Researcher: The target is a plasmid stabilization system protein from Archaeoglobaceae: MNEVLLHKRVVKFLDKLDKRRKESILKVLKSLENFPLIRADIKKIGNRTYRMRTGDLRIIFDYIKDEDKIFVKLVDFRGKVYKKM

The starting nanobody, numbered sequentially rather than by an antibody scheme, is: QVQLQESGGGLVQAGGSLRLSCAASGNIDRGSTMGWYRQAPGKERELVASIAYFGFTNYADSVKGRFTISRDNAKNTVYLQMNSLKPEDTAVYYCAAANYTLISSRPPRESDFDYWGQGTQVTVSS

A model of the two together, with the target as the first chain:
């Protein structure tokens, strides 16, 4: 079972959301404890980097297999093509 | 860039109480995980308590019900209230902080912490 760690920018993103939405997203992120044994729309996009799509969200995370560690780097709304602000 | 300064250690009789403080300087986010570790002579350093964003706390089994971790965001300070102290609580206590917030069910690993204080001695006499 993986450790799941959130980058500071992910915490900031979550803090801007209402309570219900924040709790919903946290549940999704916590499910990464069971990666890669989860059913989700996940694609490997780099050496250890993955993209998960769920609802209107895009989640970018690193999987460090030899340490059983997930490091969530970014959460944003899908379809953003400009720099996030 | 983050510096951690512990205070509140000292000599106390068994059954007594101490309150440890750890002031963080620099740009530490309230979302960061902070914790207290301790190391007794001849033993490996062990987690005592941690406090993470979203309400997660973890305690070593040996301190549950006796110790309480808390954080004052306005002062950027984490506290460890230690009650009903026992001689086996004797150790150097270290404050630690991570750049990340943990949301997993398991306790944080020592390697998750990026910043460490110098330590403060707690001695509990029988």
């Amino acid at each position: 079972m993986n450790e799941v760690l959130l980058h500071k920018r992910v915490v900031k993103f979550l803090d801007k959301l209402d309570k219900r939405r924040k709790e919903s997203i946290l549940k999704v992120l916590k499910s990464l404890e069971n990666f890669p044994l989860i059913r989700a729309d996940i694609k490997k996009i780099g050496n250890r980097t993955y993209r998960m799509r769920t609802g209107d969200l895009r989640i970018i995370f690193d999987y460090i297999k030899d340490e059983d560690k997930i490091f969530v780097k970014l959460v944003d709304f899908r379809g953003k093509v400009y720099k996030k602000m | 860039q983050v510096q951690l300064q512990e205070s509140g250690g000292g000599l106390v009789q068994a059954g007594g109480s101490l309150r440890l403080s750890c002031a963080a300087s620099g740009n530490i986010d309230r979302g960061s995980t902070m914790g207290w570790y301790r190391q007794a002579p001849g033993k490996e350093r062990e987690l005592v308590a941690s406090i993470a964003y979203f309400g997660f706390t973890n305690y070593a089994d040996s301190v549950k019900g006796r110790f309480t971790i808390s954080r004052d965001n306005a002062k950027n300070t984490v506290y460890l209230q230690m009650n009903s102290l026992k001689p086996e609580d004797t150790a150097v206590y270290y404050c630690a902080a991570a750049n990340y917030t943990l949301i997993s069910s398991r306790p944080p690993r020592e390697s998750d912490f990026d910043y460490w204080g110098q330590g403060t001695q707690v001695t509990v006499s029988s």

How does it sit?

Modeller: Every structure and outcome here is a computed prediction, not a measurement. CDR3 runs along a target strand, with binder T101 and I103 making backbone hydrogen bonds to target L6 and V4. Further along, binder R109 forms a salt bridge with target E3. In CDR2, Y53, F54 and F56 rest against the target's helices, while D29 in CDR1 touches target K8.

Researcher: Binder I103 also packs against target V4, L6, L29 and K30. Is I103R something I'd regret ordering?

Modeller: Probably; predicted binding gets much worse, and the mutant has no reliable pose. A long, charged side chain likely fits poorly in this largely hydrophobic spot.

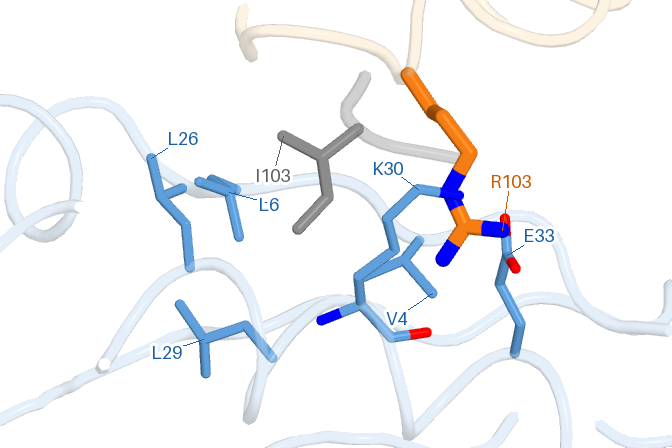
I103R overlaid on the parent's pose near target V4, L6, L29 and K30, with the old side chain gray, the new one orange and target residues blue. Throughout, dashed lines are the polar contacts of just the one model drawn; some don't hold up in repeat predictions, and the text doesn't count them.

Researcher: Binder F54 contacts target L6, L14, K22 and L26, S104 touches E33, and S105 hydrogen-bonds to K30 and E33. Would you keep F54Y+S104K+S105Y or drop it?

Modeller: Drop it; predicted binding suffers badly. No convincing pose emerges, so blame is hard to assign. Replacing small serines with bulky residues may crowd the loop against the helix.

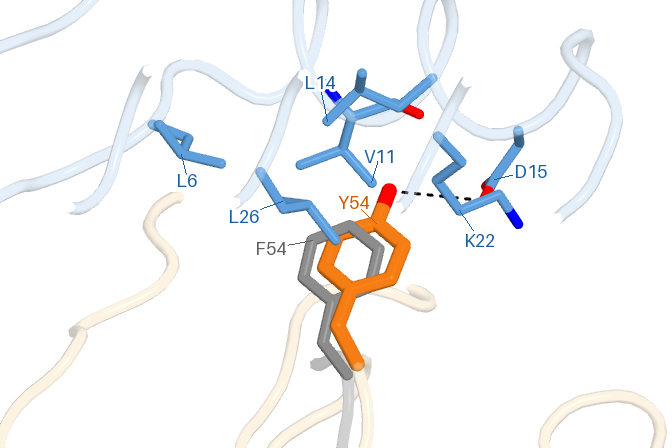
F54Y beside target L6, L14, K22 and L26.

Researcher: Binder G31 only grazes target V11. Does G31I favour binding or disfavour it?

Modeller: Disfavours it, by the prediction. The isoleucine merely brushes target K8, and binder D29 loses its packing there, although L102 gains target E3. Replacing a flexible glycine may unsettle CDR1 in this sequence.

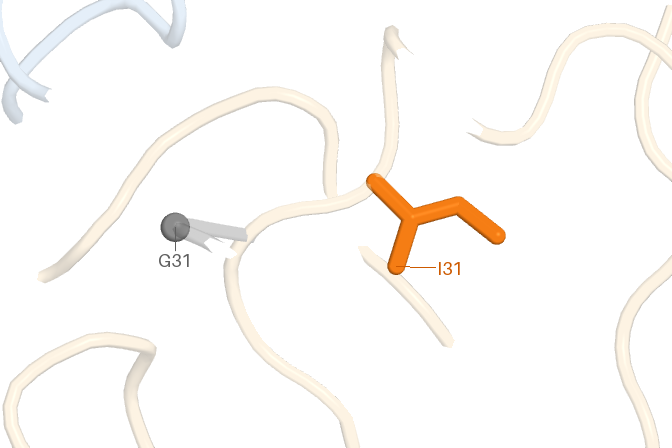
G31I, with the old binder overlaid on the new pose.

Researcher: Binder T101 pairs with target L6, L102 packs on L5, and D112 bridges to K69 while lying near the like-charged E3. Would I regret T101D+L102I+D112T?

Modeller: No, predicted binding improves greatly, and this becomes the parent sequence. D101 keeps the backbone bond, I102 only skims target V4 and L5, and T112 hydrogen-bonds to E3. Binder D29 gains a salt bridge to target K8, and F56 reaches L26. Relieving repulsion near E3 may help, but no single mutation can take the credit.

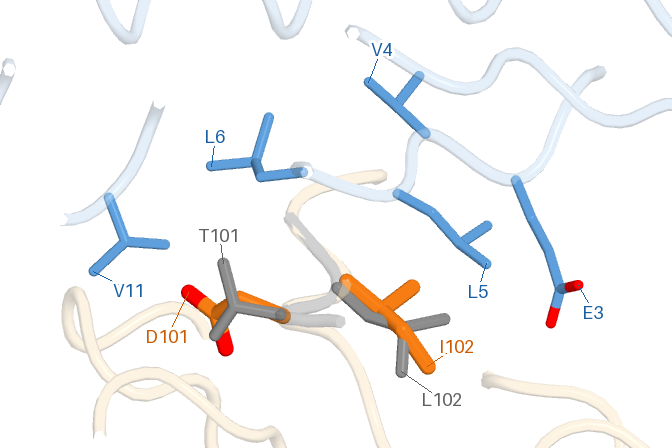
T101D and L102I along target E3, V4, L5 and L6.

Researcher: Binder F54 now touches target V11 too, D101 lies on L6, and I103 keeps its hydrophobic spot. Keep or drop F54L+D101G+I103P?

Modeller: Drop it; modelled binding falls sharply. L54 packs only on target L26, and G101 retains just its backbone bond. Proline has no amide hydrogen to donate, which likely explains P103 losing the bond to target V4. It also lets go of L29 and K30, and binder S105 releases target E33.

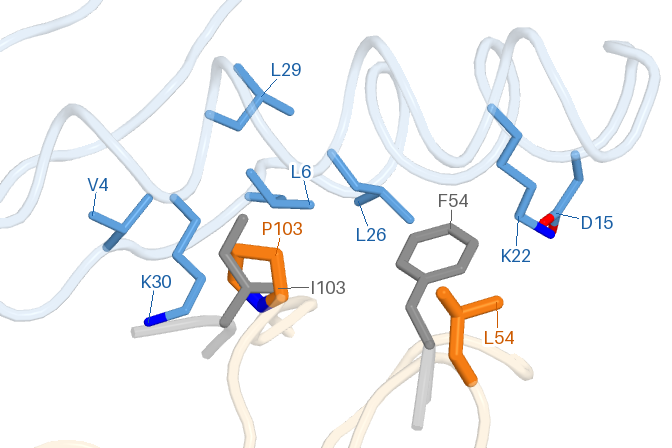
I103P and F54L near target V4, L6, L26, L29 and K30.

Researcher: Binder F54 sits against the helices, I102 skims target V4 and L5, and R109 bridges to E3 and D68. Does F54L+I102M+R109N favour binding?

Modeller: It seems to make little predicted difference, so the parent stays. L54 makes only faint contacts, M102 packs on target E3 and L5, and N109 hydrogen-bonds to E3 without the salt bridges. Gains and losses may cancel.

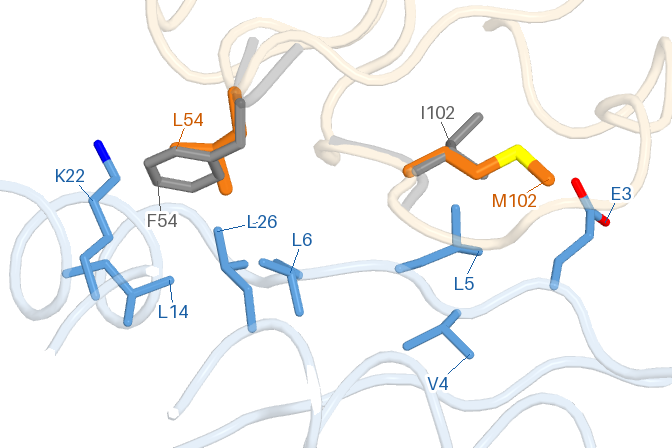
F54L and I102M near target E3, L5, L14 and L26.

Researcher: Binder S32 has no stable contact, Y100 packs on target L5, L6, K8 and F71, and T112 hydrogen-bonds to E3. Would I regret ordering S32L+Y100W+T112D?

Modeller: No, it improves predicted binding and becomes the parent sequence. W100 covers target L5, L6, H7 and F71, D112 restores the K69 salt bridge, and L32 makes no lasting contact. The larger ring plausibly suits that patch, though the mutations aren't separated. Evidently the gain doesn't require threonine at 112.

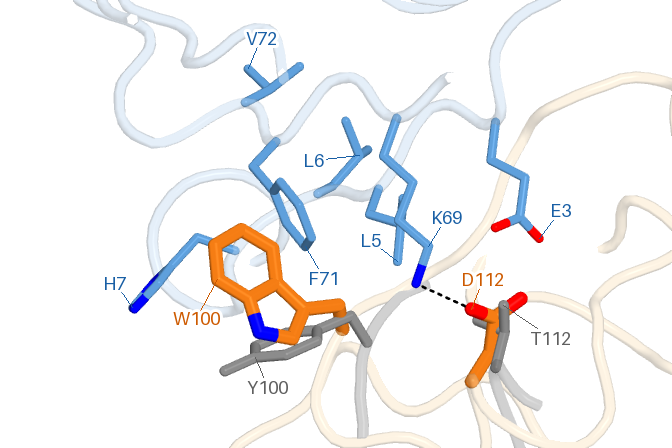
Y100W and T112D near target E3, L5, H7, K69 and F71.

Researcher: Binder R30 just brushes target K8. Would you keep R30H?

Modeller: Either way; predicted binding hardly shifts, and the parent stays. H30 grazes target V11 instead, so one marginal contact apparently replaces another.

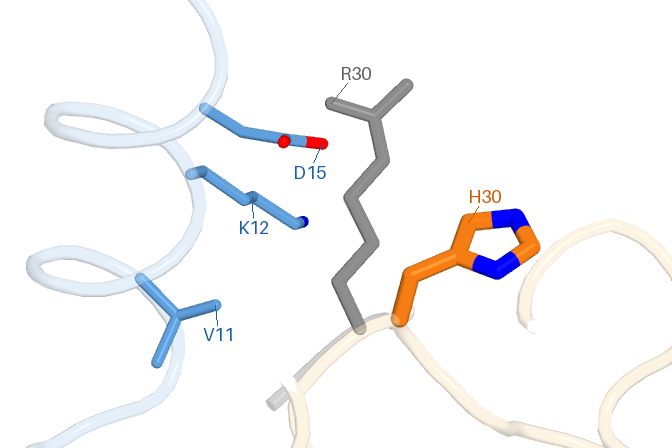
R30H near target V11, K12 and D15.

Researcher: Binder R30 and G31 lightly touch target K8 and V11, while W100 covers the patch around L5 and F71. Does R30S+G31I+W100N favour binding or disfavour it?

Modeller: It strongly disfavours predicted binding. S30 hydrogen-bonds to target K8, but I31 and N100 hold nothing steadily. The pose slips, with binder D101 pairing with target K8 and I103 with L6. Losing the large ring may free CDR3 to slide along the strand.

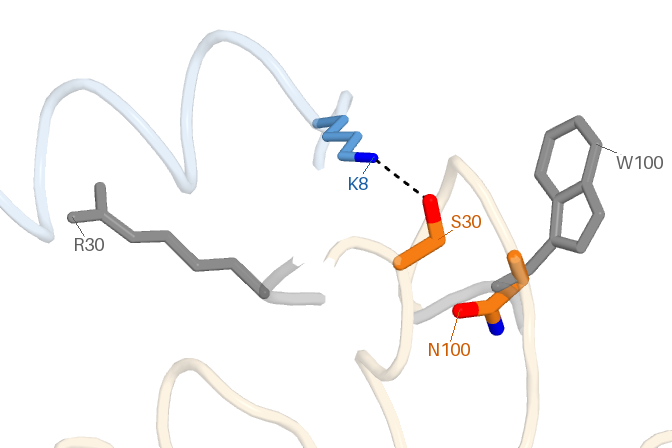
W100N and R30S with target K8, the old binder overlaid on the new pose.

Researcher: Binder G31 still grazes target V11. Would I regret G31I alone on the present parent?

Modeller: No, here it improves predicted binding, and it is carried forward. I31 has no stable target contact, but its neighbour L32 now packs on target K8 and V11. The isoleucine may shape the loop to present that leucine, which was a serine when the same mutation hurt.

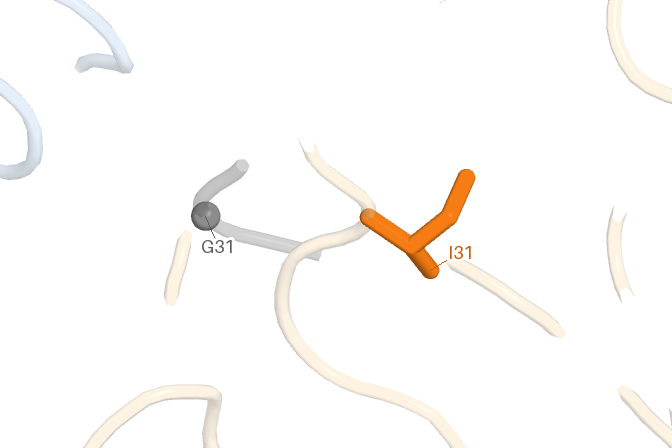
G31I in this later sequence, with the old binder overlaid on the new pose.

Researcher: Binder F54 packs on target V11, L14, K22 and L26. Keep or drop F54Q?

Modeller: Either way; predicted binding is about level, so F54 stays. Q54 still packs on target L26 and hydrogen-bonds to K22. That polar contact may offset the lost packing, suggesting a ring isn't essential here.

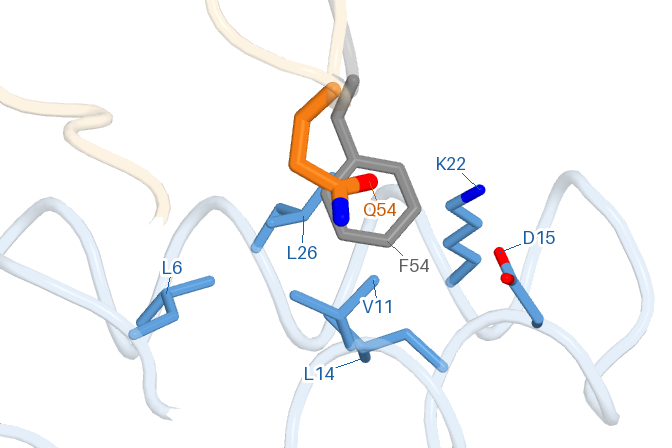
F54Q beside target V11, L14, K22 and L26.

Researcher: Binder L32 touches target K8 and V11, I103 lies among V4, L6, L29 and K30, and R106 contacts M1 and E3. Does L32V+I103M+R106Y favour binding?

Modeller: It disfavours it heavily in the prediction. V32 loses target V11. M103 keeps the strand pairing and adds L26, but loses a backbone bond to K30. Y106 lies across target M1, N2 and E3. The contacts don't explain so large a drop, though removing a positive charge beside E3 could contribute.

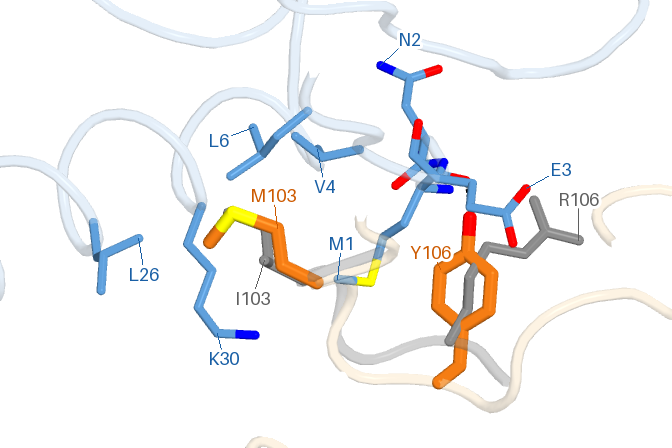
I103M and R106Y near target M1, E3, V4, L6 and K30.

Researcher: Binder R106 bonds to target M1's backbone, P108 grazes E3, and R109 bridges to E3 and packs on K69. Would I regret R106F+P108R+R109K?

Modeller: Probably; expected binding is much worse. F106 packs on target M1, N2 and E3 without the hydrogen bond, R108 hardly reaches E3, and K109 loses the salt bridge. Weaker polar anchoring and the loss of proline's rigidity are both plausible causes.

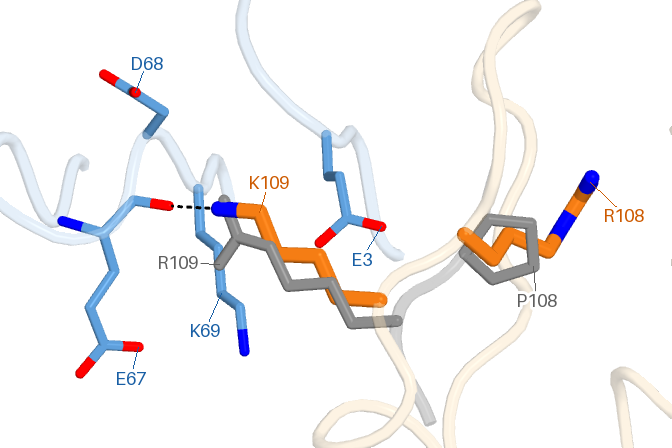
R109K and P108R near target E3, E67, D68 and K69.

Researcher: In this parent, binder R30 packs on target K12 and forms a salt bridge with D15. Keep or drop R30S?

Modeller: Either way; predicted binding barely moves, and R30 stays. Serine gives up both contacts, so they probably contribute little, as is common for exposed salt bridges.

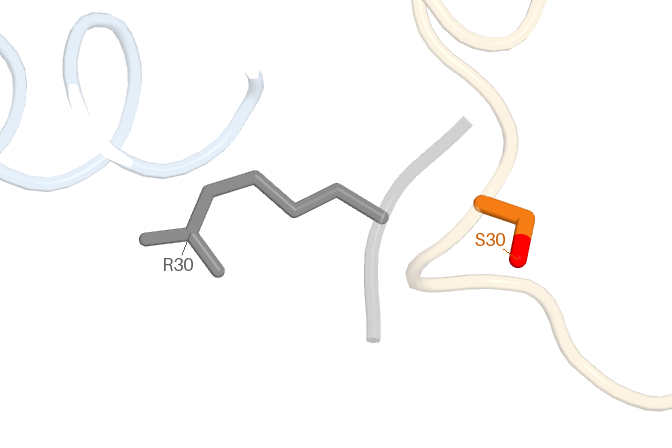
R30S, with the old binder overlaid on the new pose.

Researcher: Binder R30 contacts target K12 and D15, Y53 packs on V11 and hydrogen-bonds to D15, and P107 brushes E3. Does R30Y+Y53V+P107Y favour binding or disfavour it?

Modeller: Disfavours it, by a wide predicted margin. Y30 moves to target K8, V53 loses D15 and scarcely reaches V11, and Y107 only brushes E3. Binder I103 also loses target K30. Since position 30 tolerates other changes, I suspect the lost tyrosine or proline more.

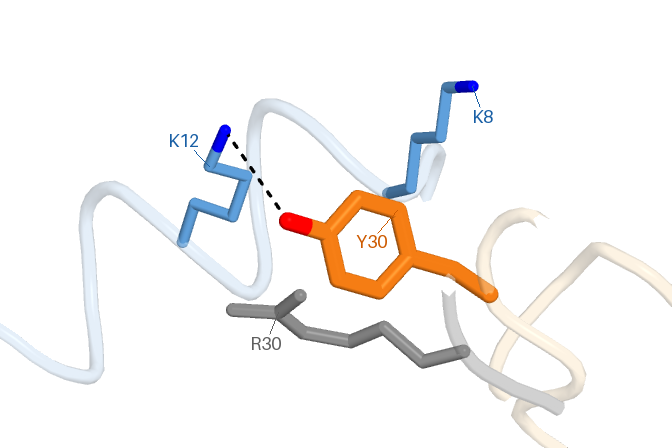
R30Y near target K8 and K12, with the old binder overlaid on the new pose.

Researcher: Binder L32 packs on target K8 and V11, F54 sits against the helices, and D101 pairs with L6. Is L32Y+F54L+D101V one I'd regret?

Modeller: Probably; predicted binding is far weaker. Y32 loses target V11, L54 makes only glancing contacts, and binder Y53 stops packing on target D15. V101 keeps its backbone bond and packs on target L6 and V11. A looser fit against the helix may outweigh that gain.

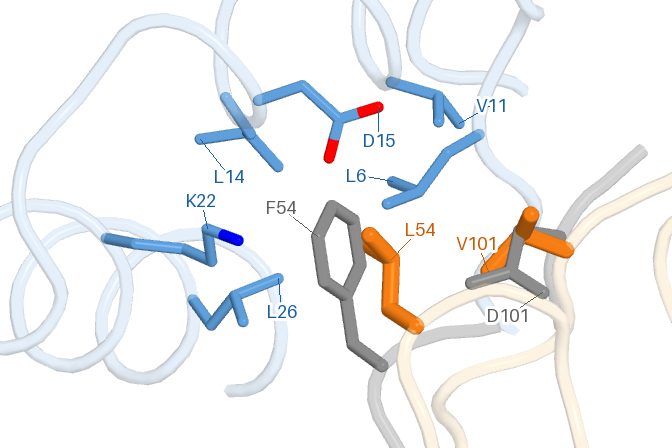
F54L and D101V near target L6, V11, L14 and L26.

Researcher: Which design comes out best overall?

Modeller: The current parent, G31I+S32L+Y100W+T101D+L102I relative to the start, has far better predicted binding and a confidently modelled interface: QVQLQESGGGLVQAGGSLRLSCAASGNIDRILTMGWYRQAPGKERELVASIAYFGFTNYADSVKGRFTISRDNAKNTVYLQMNSLKPEDTAVYYCAAANWDIISSRPPRESDFDYWGQGTQVTVSS

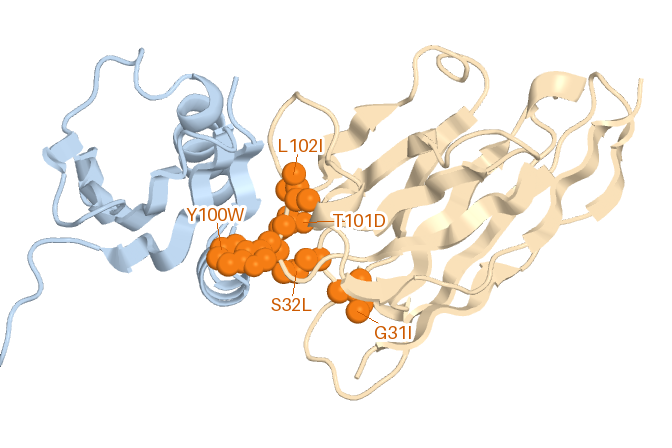
The final complex, target pale blue and binder pale orange, with side chains that differ from the start as orange spheres.

Researcher: What does this target want from a binder?

Modeller: The predictions favour a CDR3 that pairs with the target strand, through binder 101 and 103 to target L6 and V4. They favour isoleucine at 103 for the hydrophobic spot, a large aromatic at 100 over target L5 and F71, and S105 bonding to target K30 and E33. Binder R106 and R109 suit the region around the acidic target E3, although N109 is tolerated in one combination.

On the helical side, they favour binder Y53 against target V11 and D15, and I31 together with L32. Binder 54 accepts phenylalanine or glutamine, and 30 is permissive.

Arginine at 103 is the clearest thing to avoid. Proline there, asparagine at 100, bulky residues at 104 and 105, and replacing Y53 or residues 106 to 108 also look risky, but that evidence comes only from combined mutations.